User: The binder covers a patch of helices, strands and loops on a nucleotidyltransferase domain-containing protein from Candidatus Accumulibacter, where hydrophobic and charged side chains lie together.

The target sequence is MFGHEQSRWDELLQVLRDTFQTNKDIHAAWYYGSVARGEDEPHSDLDIAVIAPDGRVDETVESVRQALREVEDRLYLSCSVVGLSPSDVARLSGGDDWWQNMARDAKILKGVGPEPYAAKLIRQSTKT

The starting minibinder is SLARLKRDARRLAASPEFREAMAENPGIAAGFESMERLLGENYSRSFVEYRLRSFFRRVRRSVPRLRDVFLRIVAA

Here is the predicted structure of the unmutated complex.
């Protein structure tokens, strides 16, 4: 039983990595929350954040959700997908509680982690 | 719909029951302040919807007596 549960999470995470690798609109992607902390319970969702260009967030989130339906159905697992643009990240990294909690737990699926990503945006905005 | 969620949030904020709940629950008060800041900025629509739904879910779970208030707001 326990090995079966871990194997399903590992397979889902691998599908996510493969999915995000082929989607050029995804700048970065993270999982967070109870699964990332190792505190998941039966029926926990896998919390996922994806970063997509300004103006393309809604489309990218829907594309990710559509790509995951088969593996979610087959493995009896559920994903909670949230999308952010670079502008969203810049606003959130200034002290938003949701961002702080997410960033504390986050594990990388694509790109760099939340705090290095936000720092890169701030550094770029200060160059002329 | 985002417009409906925003209207529901404003009606909740105006209710005396919710104000009392915020006084008793610092986490709810902090969450509400965060939502007010979020609504004053230009975030992506799907992110705003996600955050509003998450906040309403947290309120319902943390303060069960507000469930009837929520039902009246949604029905109106």
């Amino acid at each position: 039983m326990f090995g079966h549960e871990q194997s399903r999470w590992d397979e889902l995470l691998q599908v996510l990595r493969d999915t995000f690798q082929t989607n050029k609109d995804i700048h970065a992607a993270w999982y967070y929350g109870s699964v990332a902390r190792g505190e998941d319970e039966p029926h926990s969702d896998l919390d996922i954040a994806v970063i997509a260009p300004d103006g393309r967030v809604d489309e990218t989130v829907e594309s990710v959700r559509q790509a995951l339906r088969e593996v979610e159905d087959r493995l009896y697992l559920s994903c909670s997908v949230v999308g952010l643009s670079p502008s969203d990240v810049a606003r959130l990294s200034g002290g938003d509680d949701w961002w702080q909690n997410m960033a504390r737990d986050a594990k990388i699926l694509k790109g760099v982690g939340p705090e290095p990503y936000a720092a890169k945006l701030i550094r770029q905005s200060t160059k002329t | 719909s985002l417009a409906r969620l925003k209207r529901d949030a404003r009606r909740l904020a105006a209710s005396p029951e919710f104000r009392e709940a915020m006084a008793e629950n610092p986490g709810i008060a902090a969450g509400f302040e965060s939502m007010e800041r979020l609504l004053g900025e230009n975030y992506s629509r799907s992110f705003v919807e996600y955050r509003l739904r998450s906040f309403f879910r947290r309120v319902r779970r943390s303060v069960p007596r507000l469930r009837d208030v929520f039902l009246r707001i949604v029905a109106a």

How should I read the outcomes of editing it?

Model: All structures and binding effects here are computed, and only experiments could confirm them. Each trial is compared with the parent sequence, the best design so far.

User: What do Y43F and F47N do?

Model: The predicted effect is strongly negative, with no reliable pose. The binder's loop residue Y43 rests against target D88, R91 and L92, while F47, in helix 4, meets target V82, L84, L92 and W98. Polar asparagine probably suits that hydrophobic patch poorly, though neither edit is isolated.

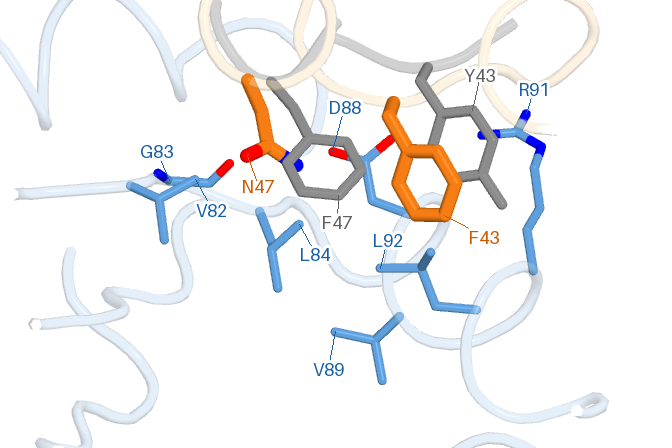
F47N and Y43F are laid onto the earlier pose near target V82, L84 and L92, with old side chains gray, new ones orange and target residues blue. Here and below, any dashes link polar atoms that lie close in one sampled model; the text counts only contacts that most of the models share.

User: What about N42Y with R51W?

Model: The calculation heavily disfavors them and gives no dependable placement. In the parent sequence, N42 hydrogen-bonds through its backbone to target R91, and R51 forms a salt bridge with target D96 while lying against W98. Tryptophan cannot supply that charge pairing.

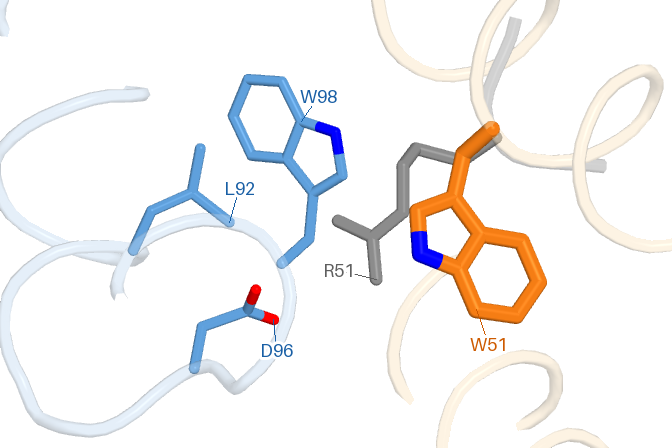
R51W is shown with target L92, D96 and W98.

User: And Y43I with S44A?

Model: They are predicted to be very harmful, leaving the pose uncertain. The binder's loop residue S44 touches target V57 and hydrogen-bonds to D88 through both backbone and side chain. Alanine lacks its hydroxyl, and isoleucine lacks the ring of Y43; either loss might matter.

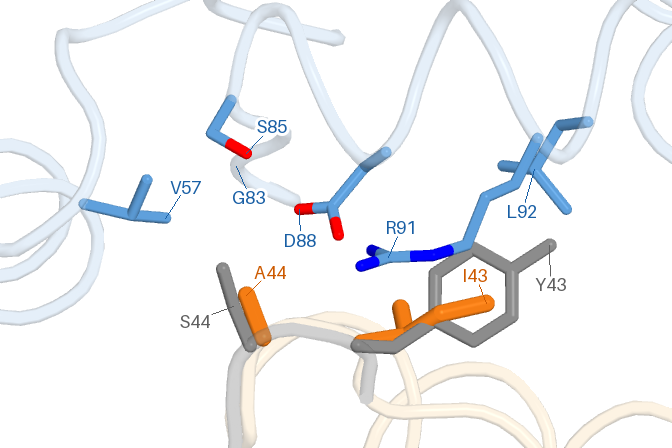
Y43I and S44A appear near target V57, D88 and R91.

User: How do F47I and S54Q fare?

Model: They outperform by a wide margin in silico and join the parent sequence. Binder I47 keeps target V82, L84 and W98 but loses L92, while Q54, also in helix 4, grazes W98 where serine had no stable contact. Binder S46 shifts its hydrogen bonding from target D58 to the G83 backbone, R45 reaches D58, and S44 leaves V57. This rearrangement may contribute, but neither edit can be credited alone.

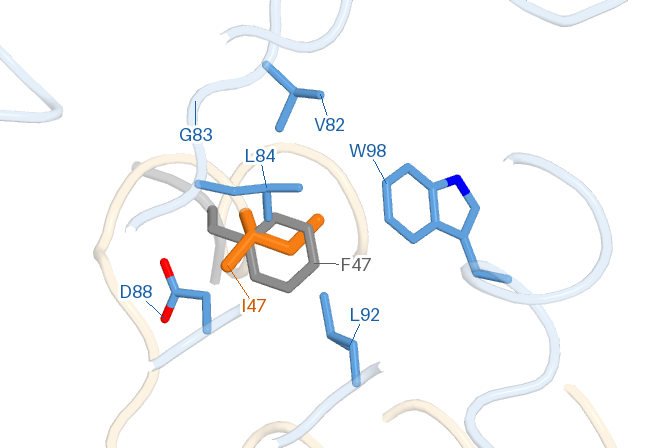
F47I is shown among target V82, L84, L92 and W98.

User: What happens with S46R and I47L?

Model: The pair is predicted to be highly deleterious, and no convincing pose emerges. Arginine replaces the small helix 4 serine bonded to target G83, while leucine changes the branching against target V82, L84 and W98. Either could disturb the fit.

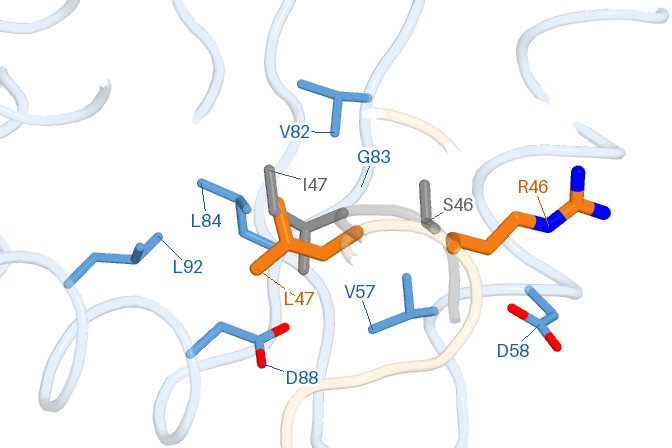
I47L and S46R appear beside target V82, G83 and L84.

User: How about N42Q, S44H and R51Y?

Model: Together they underperform badly in silico, without a trustworthy pose. The edits remove the serine hydroxyl bonded to target D88 and the arginine paired with target D96, so lost polar partners are a plausible cause.

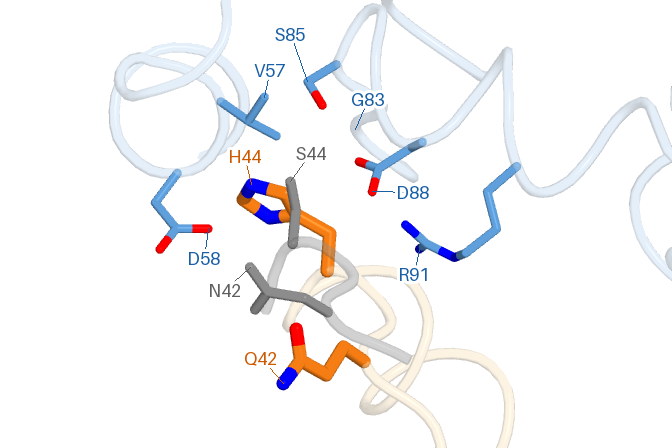
S44H and N42Q are shown near target D88 and R91.

User: What do S44R and S46Q give?

Model: Their predicted effect is sharply negative, and the binder cannot be placed confidently. Longer side chains replace the serines bonded to target D88 and G83, but without new contacts to inspect, the cause is unclear.

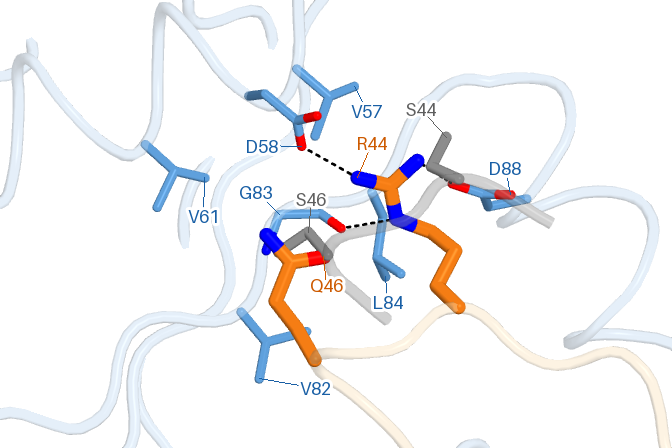
S46Q and S44R appear near target D58, G83 and D88.

User: And S46Q paired with Y43F?

Model: The calculation disfavors this pair. Binder F43 keeps the tyrosine's partners. Q46 spreads across target V57, D58, V61 and G83, trading the G83 hydrogen bond for one to D58. Meanwhile, binder I47 loses target V82 and R45 loses D58, which may outweigh the added contacts.

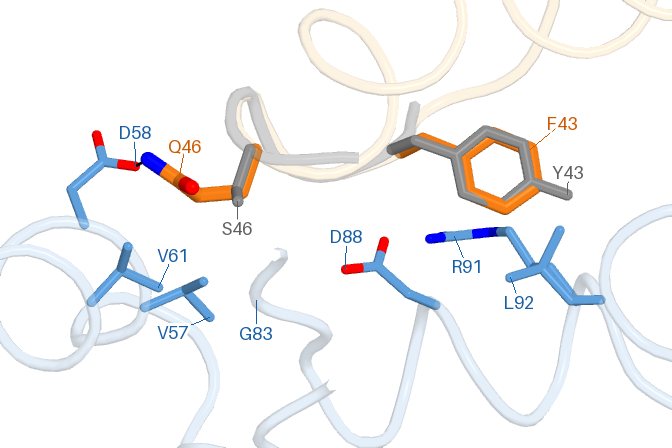
S46Q and Y43F are shown with target V57, D58, G83 and R91.

User: What about S44R with I47F?

Model: This is predicted to be beneficial, and both edits are carried forward. The pose shifts as binder R44 forms a salt bridge with target D88, hydrogen-bonds to the G83 backbone and touches V57. The restored F47 regains target L92. Binder S34 now bonds to the target's D97 backbone and S46 returns to D58, while N42 and R45 lose their target contacts. Since S44R was disfavored alongside S46Q, its value seems to depend on its neighbors.

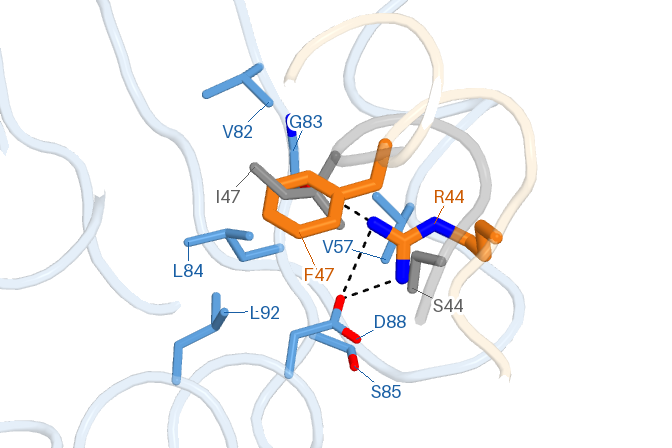
I47F and S44R appear among target V57, G83, D88 and L92.

User: How do A30Y, R51W and R57H compare?

Model: They are predicted to be severely harmful, with no credible pose. Binder R51 and R57, both in helix 4, form salt bridges with target D96 and D47 respectively, which the replacements are unlikely to preserve. Tyrosine also adds bulk where A30, in helix 3, meets target D97.

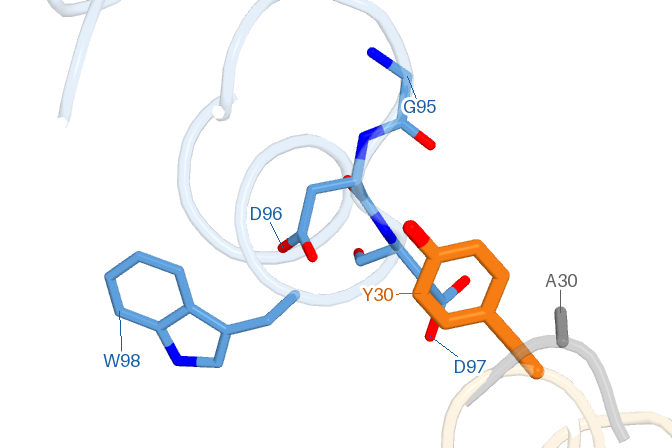
A30Y is laid onto the earlier pose near target D96 and D97.

User: And R37N with S46Y?

Model: The variant falls far short in silico, and its placement is unresolved. Binder R37, in helix 3, only brushes target G95, whereas S46 hydrogen-bonds to target D58. A large ring may fit poorly there, though R37N could also contribute.

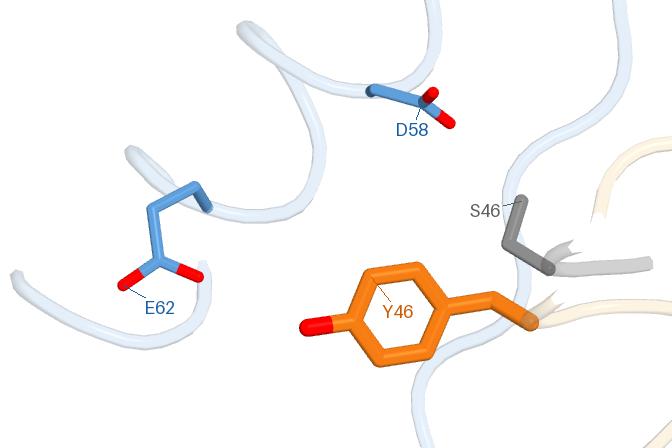
S46Y is shown beside target D58 and E62.

User: What follows from A30P and Y43K?

Model: A large negative effect is predicted, with no reliable pose. Proline could distort the binder's helix 3 near target D97, and lysine replaces aromatic packing with a positive charge close to target R91.

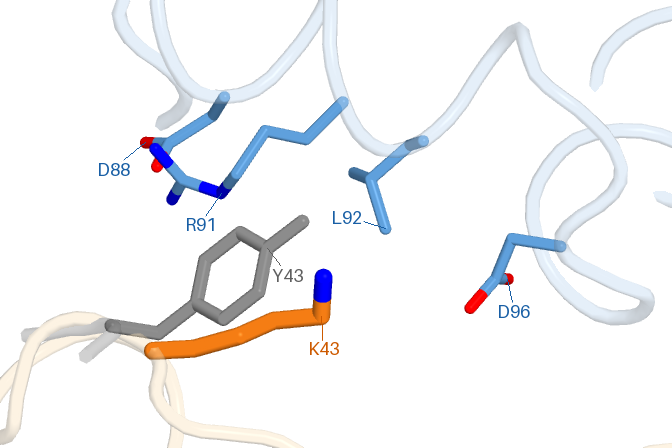
Y43K appears near target D88, R91 and L92.

User: What about A30K and R51K?

Model: They are strongly disfavored by the calculation, which finds no settled placement. Lysine keeps the charge of binder R51 but lacks the flat guanidinium group that may suit target D96 and W98. Crowding from A30K near target D97 is another possibility.

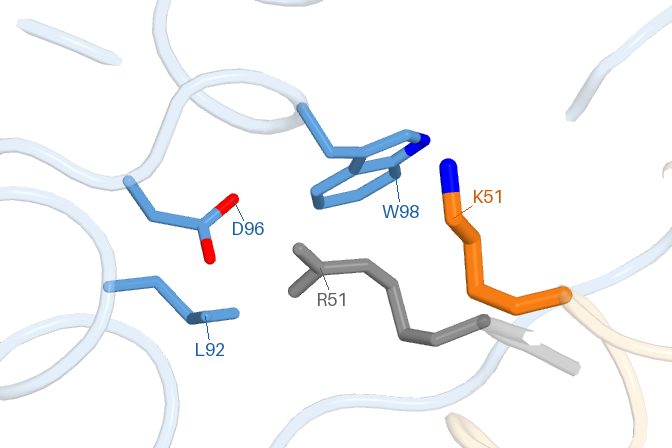
R51K is shown with target L92, D96 and W98.

User: And R44V with Q54H?

Model: These are predicted to be markedly deleterious, leaving no dependable pose. Valine cannot reproduce the polar bonds of binder R44 to target D88 and G83. That seems the likelier cause, since Q54 only skims target S80.

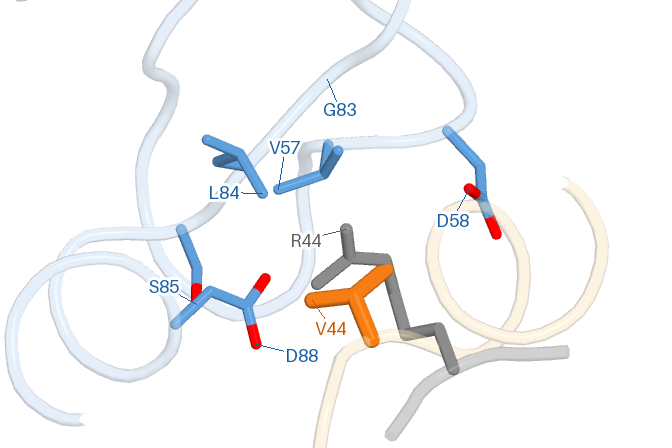
R44V appears near target V57, G83 and D88.

User: What do M35L, Y43F and S46Q do?

Model: They are predicted to be helpful and enter the parent sequence. Binder position 35, in helix 3, has no lasting target contact before or after. F43 retains target D88, R91 and L92, Q46 merely grazes D58 where serine bonded to it, and binder Y50 gains a hydrogen bond to target W98. These contacts don't fully explain the gain. Y43F with S46Q was disfavored earlier, so M35L or the changed parent sequence may make the difference.

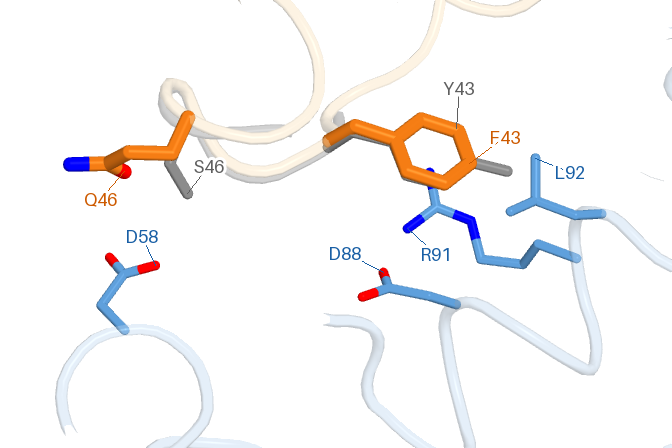
Y43F and S46Q are shown near target D58, D88, R91 and L92.

User: How about L38V and F43Y?

Model: They underperform in silico. Tyrosine keeps the same target partners as phenylalanine. Binder position 38, in helix 3, trades a faint contact with target L92 for one with D96, and binder S34 loses D96. Looser packing is possible, but the edits' effects cannot be separated.

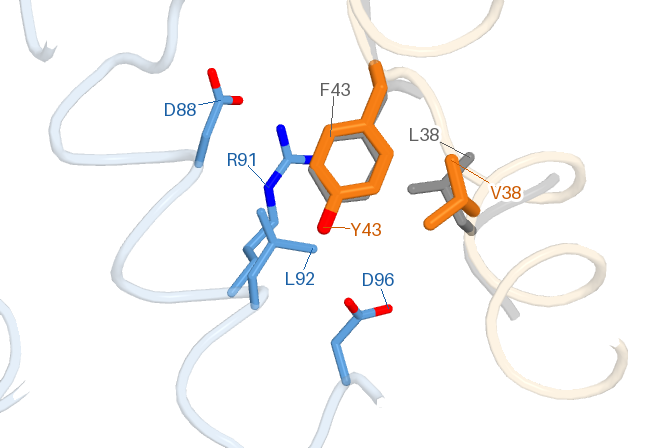
F43Y and L38V appear near target R91, L92 and D96.

User: Which design comes out best overall?

Model: It carries M35L, Y43F, S44R, S46Q and S54Q, far outperforms the start in silico, and has a confidently predicted interface.

Its sequence is SLARLKRDARRLAASPEFREAMAENPGIAAGFESLERLLGENFRRQFVEYRLRQFFRRVRRSVPRLRDVFLRIVAA

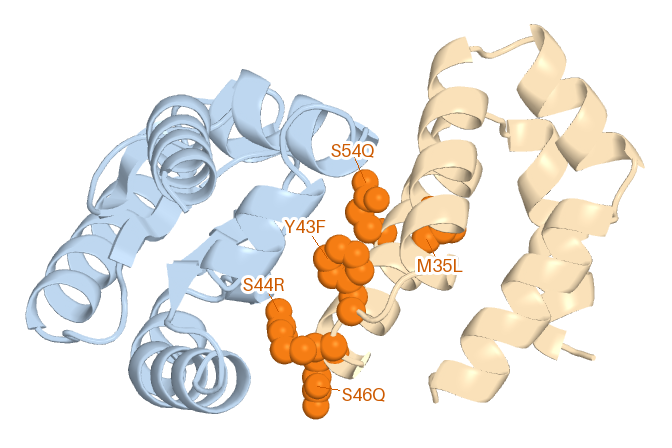
The whole final complex shows the target in pale blue and the binder in pale orange, with side chains that differ from the start as orange spheres.

User: What does this target want from a binder?

Model: The predictions favor a hydrophobic center ringed by polar partners. Binder position 47 suits phenylalanine, or in one setting isoleucine, against target V82, L84 and W98. Position 43 suits an aromatic ring beside target R91 and L92, and binder Y50 hydrogen-bonds to target Y32 and W98.

Around that center, the best model pairs binder R44 with target D58 and D88, R51 with D96, R58 with D97, and E41 with R91, while binder S34 bonds to the target's D97 backbone. Position 46 accepts serine or, depending on context, glutamine.

The predictions argue against replacing binder R51, removing the ring at 43, or placing asparagine at 47, valine at 44, arginine or tyrosine at 46, or proline or bulky residues at 30. Each of these changes came with other edits, so the cautions are inferences.